Client: The target is the DUF3630 domain-containing protein from Filimonas: MKTRYHSTSTPTSSFSIVEDAATLHEFYSITRQLGNDKKVRFTSKTDEADNIEWHFTYRRRHLTLQYNIYNGITLFTHSQKDHTTAEQLVSSLLPNKAV

My starting minibinder is: LSPYAALFAAILLFGAPRSVIEEIVAAMLREYPDISAEELREFVMEQMKEAYQRIRREFPGDSPELRRRLEQFRENARSLHRVYKELLARQ

Predicted complex (target, then binder):
């Protein structure tokens, strides 16, 4: 499932990868896939009660993959210039249904 | 882990003193000594998700009662999270 979603108040974008039914198992599956990608470098992790964020670079652009119990799994950009790079990554992550 | 699901749900919905949370988590770790940090995190977050969804079903809409229950839930979740992370670090 892929949805183009744009935050309205900042020059960042967010991409919902898995919504409401998302599990932490799915999140770890995606982070494992990212860890096997040579274009990805892990930088840091936020680990809170209801929220986990994996901060990384992809092709030298800073991105964040988030899981929380409220929203599921989301990928964020931190600059408008990173939007296309983030779209490319999202396309490669989805085990895809036919589109 | 099913016996501990009800205990974690009670902690999340109603709260508990830190010492009670510690006893429950320690007992679980003794019963499941091979549990990984990731497996435990997955279990705990699933319990949080279920408790959150139960609160939203019981208090539909946007109300002061829902906000109070969600604030309590977040406090309880933070307490549980802190305790199990501390106990895992001692393993």
């Amino acid at each position: 499932m892929k949805t183009r979603y744009h935050s309205t108040s900042t020059p960042t974008s967010s991409f919902s990868i898995v919504e409401d039914a998302a599990t932490l198992h799915e999140f770890y599956s995606i982070t494992r896939q990212l860890g096997n990608d040579k274009k990805v470098r892990f930088t840091s992790k936020t680990d809170e009660a209801d929220n986990i964020e994996w901060h990384f670079t992809y092709r030298r652009r800073h991105l964040t993959l988030q899981y929380n119990i409220y929203n599921g799994i989301t990928l964020f950009t931190h600059s408008q210039k990173d939007h296309t790079t983030a779209e490319q990554l999202v396309s490669s992550l989805l085990p895809n249904k036919a589109v | 882990l099913s016996p501990y699901a009800a205990l974690f749900a009670a902690i999340l919905l109603f709260g508990a003193p830190r010492s009670v949370i510690e006893e429950i988590v320690a007992a679980m770790l003794r019963e499941y000594p091979d549990i990984s940090a990731e497996e435990l995190r997955e279990f705990v977050m699933e319990q949080m998700k279920e408790a959150y969804q139960r609160i939203r079903r019981e208090f539909p809409g946007d109300s002061p009662e829902l906000r109070r229950r969600l604030e309590q839930f977040r406090e309880n979740a933070r307490s549980l999270h802190r305790v199990y992370k501390e106990l895992l670090a001692r393993q």

Consultant: Every structure and binding effect discussed here is computed rather than measured.

Client: In the first trial, is binding gained or reduced with the binder swaps M45K and K85N?

Consultant: Sharply reduced, the prediction says, so the starting design remains our baseline, the best so far. M45, on binder helix 3, nestles among target L24, D50, I52 and Y67, while K85, on helix 4, forms a salt bridge with target D47. The variant has no reliable bound arrangement. Placing lysine's charge in a largely hydrophobic patch is a plausible cause, but this trial cannot separate the swaps.

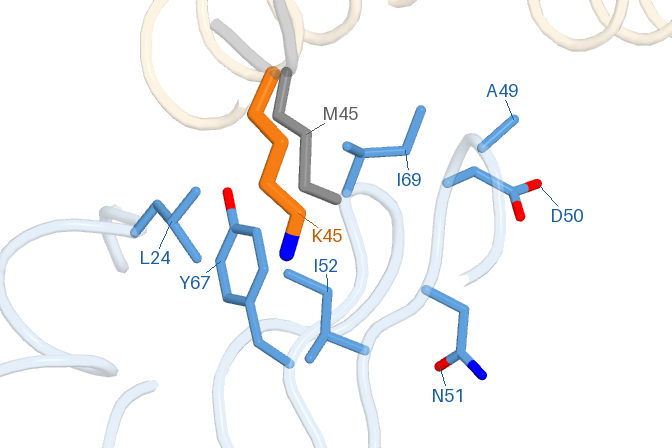
Binder M45K overlaid on the earlier pose, with the old side chain gray, the new one orange, and target residues including L24, I52 and Y67 blue. Here and below, any dashes link polar atoms that lie close in one sampled model; a bond that most other predictions lack is treated as absent in the text.

Client: Is F73W something I'd regret ordering, binding-wise?

Consultant: Not really; predicted binding is about the same. F73, on binder helix 4, rests against target I69. Tryptophan also reaches target Y70, but binder M48 loses its contact with I69. The larger ring may simply trade one contact for another, and the baseline stays.

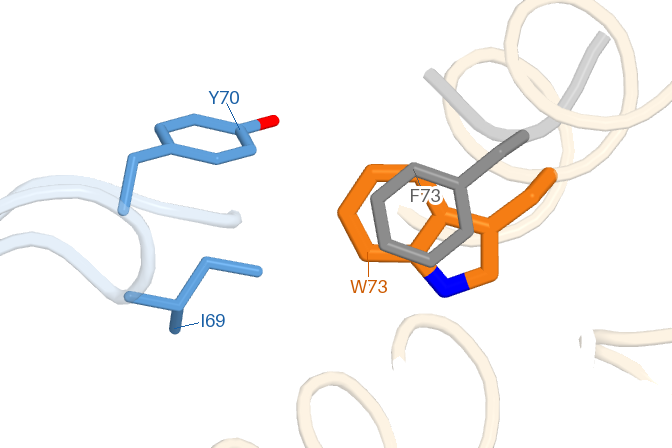
Binder F73W beside target I69 and Y70.

Client: Estimate whether E42K improves, impairs or maintains binding.

Consultant: It likely impairs it severely. E42, on binder helix 3, lies against target L24 and H25, and with lysine no dependable pose emerges. The glutamate has no salt bridge to lose, so I can only infer that this spot suits its shape or negative charge better than a long, positive side chain.

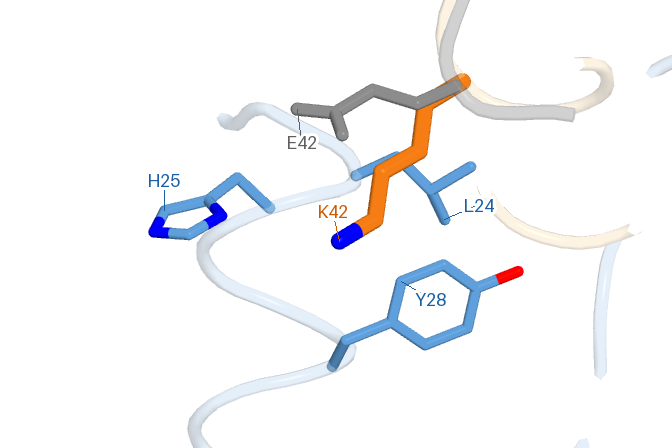
Binder E42K overlaid on the earlier pose, near target L24, H25 and Y28.

Client: Where does the variant with E38K and K85E land relative to the baseline?

Consultant: On par in the predictions, so neither swap is kept. Binder position 38, on helix 3, leans on target Y28 with either charge. K85E replaces the salt bridge to target D47 with neighboring negative charges. Meanwhile, binder F73 gains target Y70, and binder R41 loses a hydrogen bond to the backbone of target A49. Effects may cancel, but the K85 bridge looks dispensable.

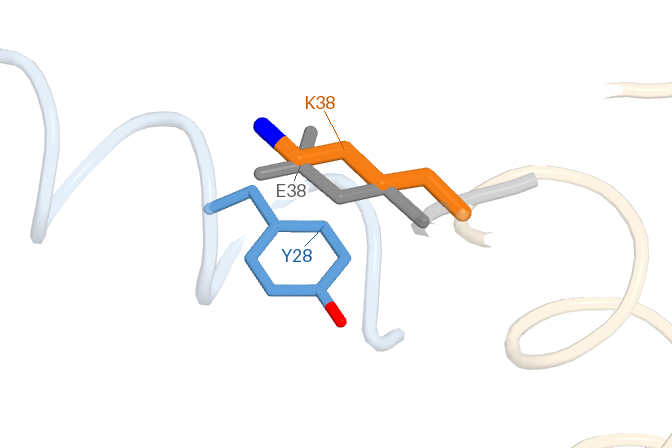
Binder E38K next to target Y28.

Client: Is binding gained or reduced with K49D?

Consultant: Reduced, as modelled. K49, on binder helix 3, hydrogen-bonds to the backbone of target D20 and A22 and lies along target I69. Aspartate only grazes I69, and binder M48 loses that contact, although binder F73 and R74 gain target Y70. Aspartate is probably too short, and it cannot donate those hydrogen bonds.

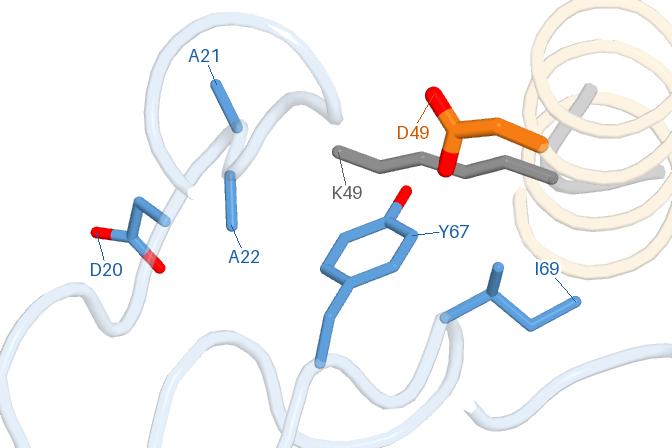
Binder K49D with target residues including D20, A22 and I69.

Client: Would I regret ordering R74N?

Consultant: Probably; predicted binding gets worse. On binder helix 4, arginine and asparagine alike only brush target Y70, and binder E42 even gains a hydrogen bond to the backbone of target H25. The contacts don't explain the drop, though asparagine is generally less comfortable in a helix.

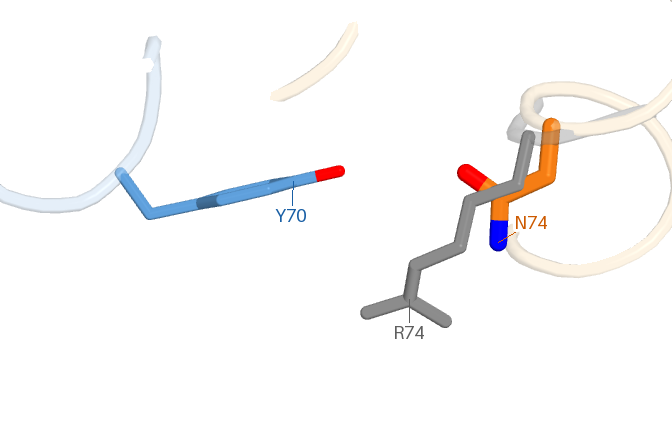
Binder R74N near target Y70.

Client: What's your estimate for R78M: does it improve, impair or maintain binding?

Consultant: It likely impairs it. Position 78, on binder helix 4, has only a glancing contact with target A49 before and after. Binder M45 does lose its contact with target I52, so the cost may come indirectly, through a shift in how the binder sits.

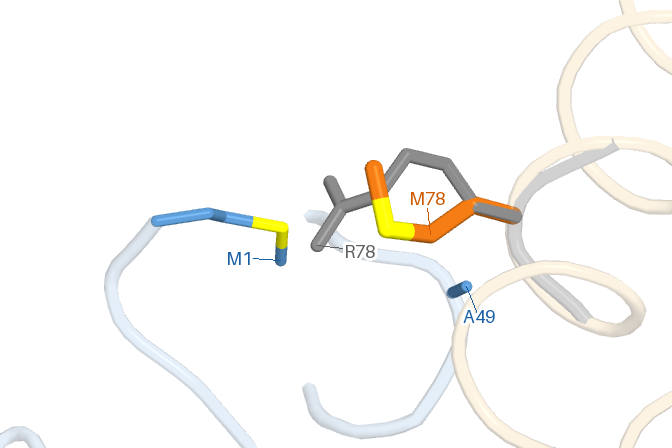
Binder R78M near target M1 and A49, with the old binder overlaid on the new pose.

Client: Where do E38Q and K49Y together land against the baseline?

Consultant: Above it in predicted binding, and this becomes the new baseline. Binder Q38 keeps the contact with target Y28. Binder Y49 gives up lysine's backbone hydrogen bonds and settles against target A21 and I69. Elsewhere, binder F73 gains target Y70 and binder R41 loses target I52. An aromatic ring plausibly suits the nonpolar A21 and I69, but neither swap can take the credit alone.

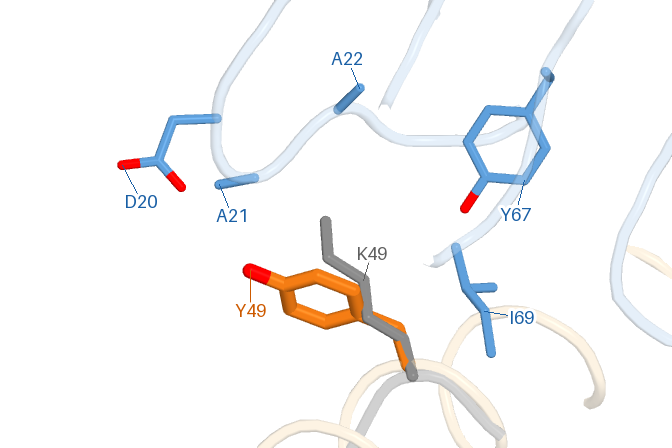
Binder K49Y with target residues including A21 and I69.

Client: Does A77E gain binding or reduce it?

Consultant: It greatly reduces predicted binding. A77, on binder helix 4, just skims target A49, and the glutamate variant finds no convincing way to dock. Alanine's smallness may be what matters: a longer, acidic side chain could crowd the target loop carrying A49 and the acidic D50.

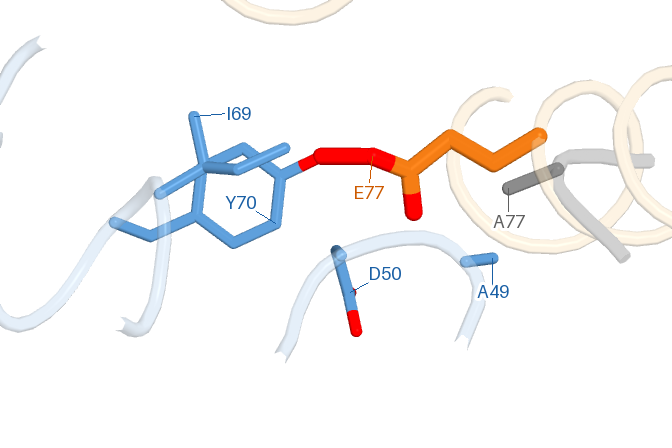
Binder A77E with target A49, D50, I69 and Y70.

Client: Is M45R a swap I'd regret ordering?

Consultant: Probably; computed binding is far worse. In this baseline, binder M45 is surrounded by target L24, A49, D50, I52, Y67 and I69, and arginine leaves no trustworthy pose. Because this swap comes alone, it strengthens the inference that this mostly hydrophobic pocket rejects a positive charge, despite D50.

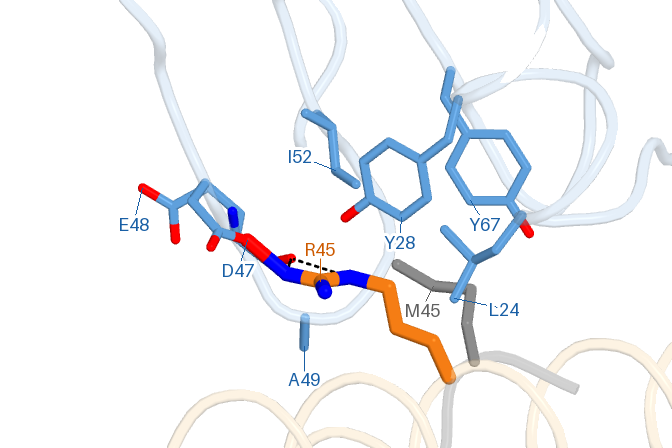
Binder M45R with target residues including L24, A49, I52 and Y67.

Client: Estimate whether Q38I with R41E improves, impairs or maintains binding.

Consultant: The pair likely impairs it. Binder I38 hardly reaches target Y28. R41, on binder helix 3, touches target L24 and forms a salt bridge with target D47. Glutamate keeps L24 and adds contact with target I52, a hydrogen bond to Y28 and a salt bridge to target K45, but puts its negative charge beside D47. Binder M45, M48 and Y49 all lose target I69. Repulsion and lost packing may outweigh the gains, though the blame can't be divided between the swaps.

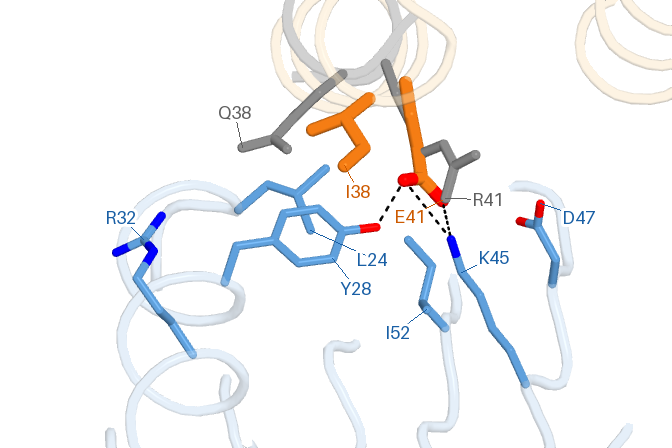
Binder R41E and Q38I with target residues including L24, Y28, K45 and D47.

Client: Where does the variant with L70Q and F73N land?

Consultant: Far below the baseline, by prediction. Both sit on binder helix 4. F73 covers target I69 and Y70, whereas asparagine scarcely meets Y70, and binder M45 loses I69 too. Binder position 70 has no lasting target contact either way. Losing the aromatic cover is a likely cause, but replacing leucine could also unsettle the binder's own fold.

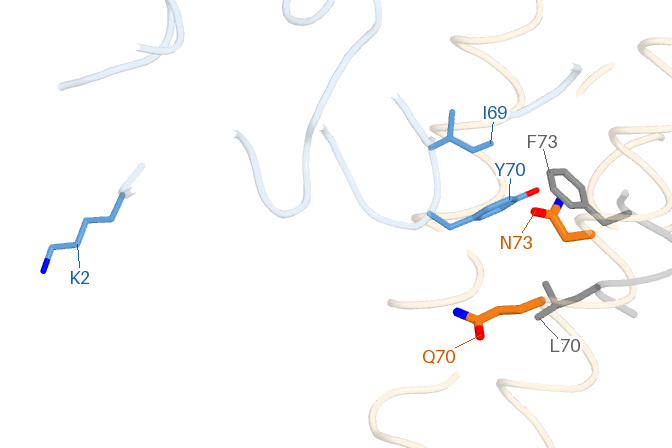
Binder F73N and L70Q with target K2, I69 and Y70.

Client: Is binding gained or reduced with E42R?

Consultant: Heavily reduced, according to the prediction. Binder E42 now lies against target L24, H25 and Y28. Arginine retains only L24, and binder M48 loses target I69. Together with E42K, this suggests that long, positive side chains fit poorly against this part of the target helix.

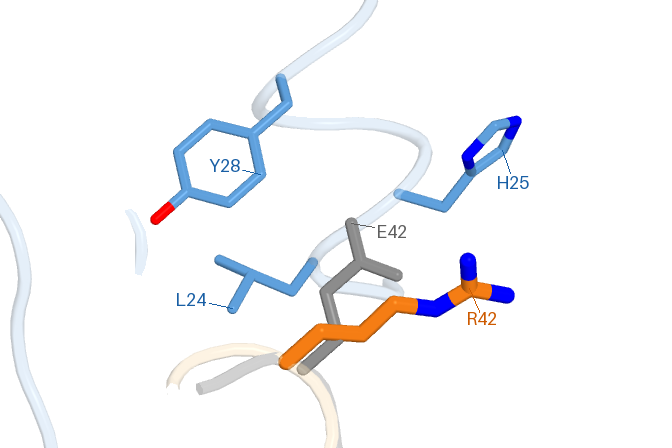
Binder E42R beside target L24, H25 and Y28.

Client: Binding-wise, would I regret M48I?

Consultant: No, it improves predicted binding and joins the baseline. On binder helix 3, isoleucine touches target A49 and I69, just as methionine does. The changes lie elsewhere: binder R41 regains target I52 and binder H81 gains packing and a hydrogen bond with target D47, while binder Y49 loses target A21 and binder F73 loses target Y70. The stiffer, branched side chain may seat the helices more favorably.

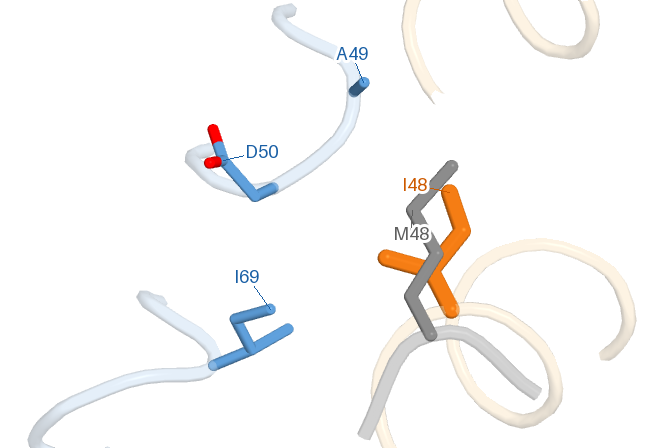
Binder M48I with target A49, D50 and I69.

Client: Do you expect R78V to improve, impair or maintain binding?

Consultant: It likely maintains it, and the baseline keeps R78. Valine, like arginine, makes only faint contact with target A49. Arginine therefore seems inessential here, although that contact doesn't explain why valine is tolerated while methionine sets back the starting design.

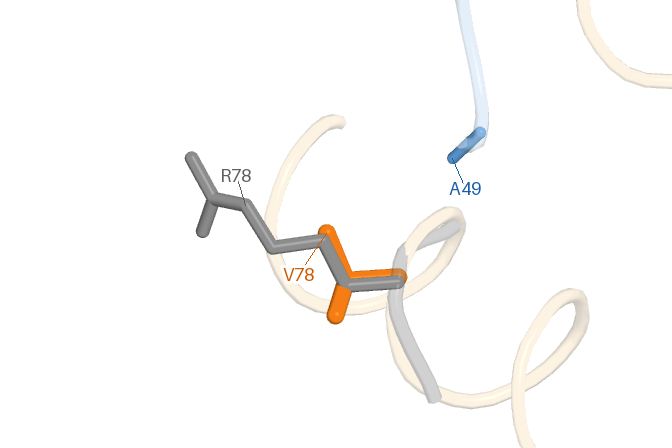
Binder R78V near target A49.

Client: Where does R74K land relative to the baseline?

Consultant: On par, as computed, so R74 stays. In this baseline, binder R74 hydrogen-bonds to target Y70, while lysine only brushes target D50 and Y70. That bond appears to add little. Lysine preserves the positive charge, much of the length and the liking for helices, which may be why it is tolerated where asparagine is not.

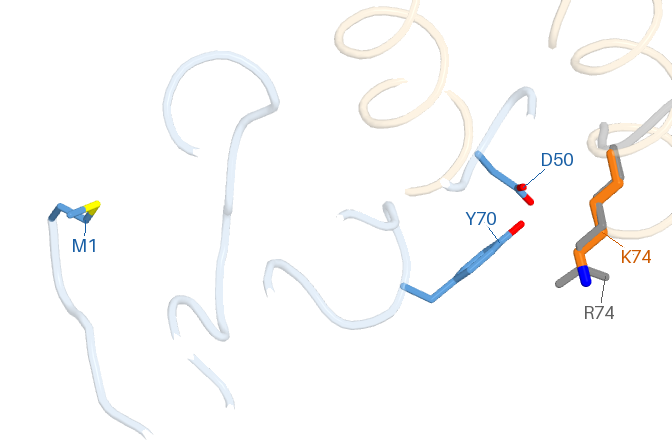
Binder R74K with target M1, D50 and Y70.

Client: Is binding gained or reduced with M45F?

Consultant: Greatly reduced, as modelled, so the baseline keeps M45. Phenylalanine meets the same target residues as methionine: L24, A49, D50, I52, Y67 and I69. Around it, however, binder R41 loses target L24, binder E42 loses target H25 and binder I48 loses target I69. The bulky, rigid ring may prop the binder helix away from the target, which suggests that being hydrophobic is not enough in this pocket.

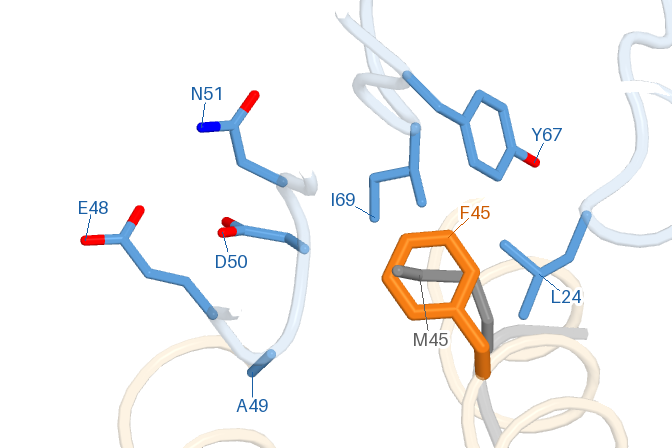
Binder M45F with target residues including L24, A49, D50, Y67 and I69.

Client: Is I35T something I'd regret ordering, binding-wise?

Consultant: No, it improves predicted binding, and the swap enters the baseline. Position 35 lies in a binder loop, and neither residue keeps in touch with the target. The only contact change is that binder K85 loses its salt bridge to target D47, which doesn't explain a gain. Polar threonine might suit the loop better, but that is conjecture.

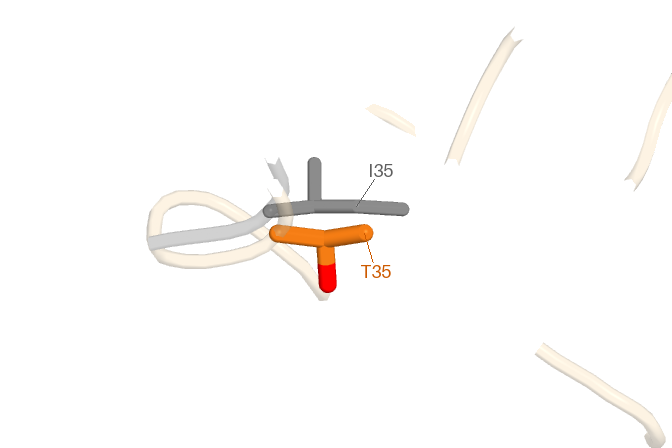
Binder I35T, with no target residue close enough to be drawn.

Client: Which design is best overall?

Consultant: The one carrying I35T, E38Q, M48I and K49Y, with a credible modelled interface and far better predicted binding than the start: LSPYAALFAAILLFGAPRSVIEEIVAAMLREYPDTSAQELREFVMEQIYEAYQRIRREFPGDSPELRRRLEQFRENARSLHRVYKELLARQ

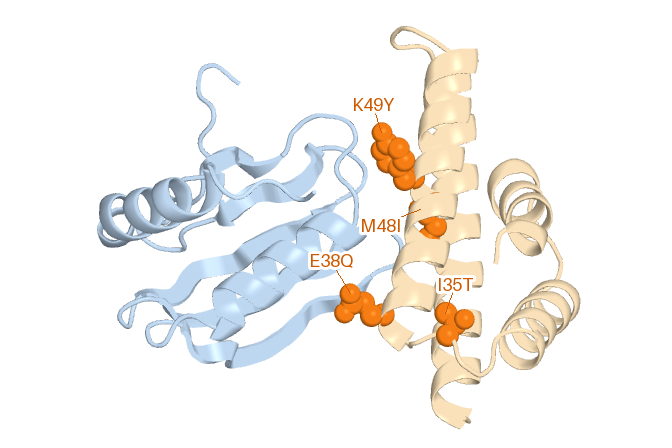
The whole final complex, with the target pale blue, the binder pale orange, and side chains that differ from the start as orange spheres.

Client: So what does this target want from a binder?

Consultant: The predictions favor a nonpolar center on binder helix 3. M45 fills the pocket lined by target L24, A49, I52, Y67 and I69, apparently because it is both hydrophobic and flexible. Around it, they favor isoleucine at binder position 48 and aromatic rings at 49, 52 and 73, all meeting target I69, though binder Y52 is never varied.

At the rim, they favor polar side chains: binder Q38 against target Y28, binder E42 against target L24, H25 and Y28, and binder R41 paired with target D47. Binder H81, also unvaried, hydrogen-bonds to the same aspartate, while the salt bridge from binder K85 seems optional. On binder helix 4, they favor a small residue at 77 and arginine or lysine at 74.

In the binder, they argue against positive charge at 42 or 45, a rigid ring at 45, aspartate at 49, glutamate at 77, asparagine at 74 and methionine at 78. From paired swaps only, they also caution against making 41 acidic or removing the ring at 73.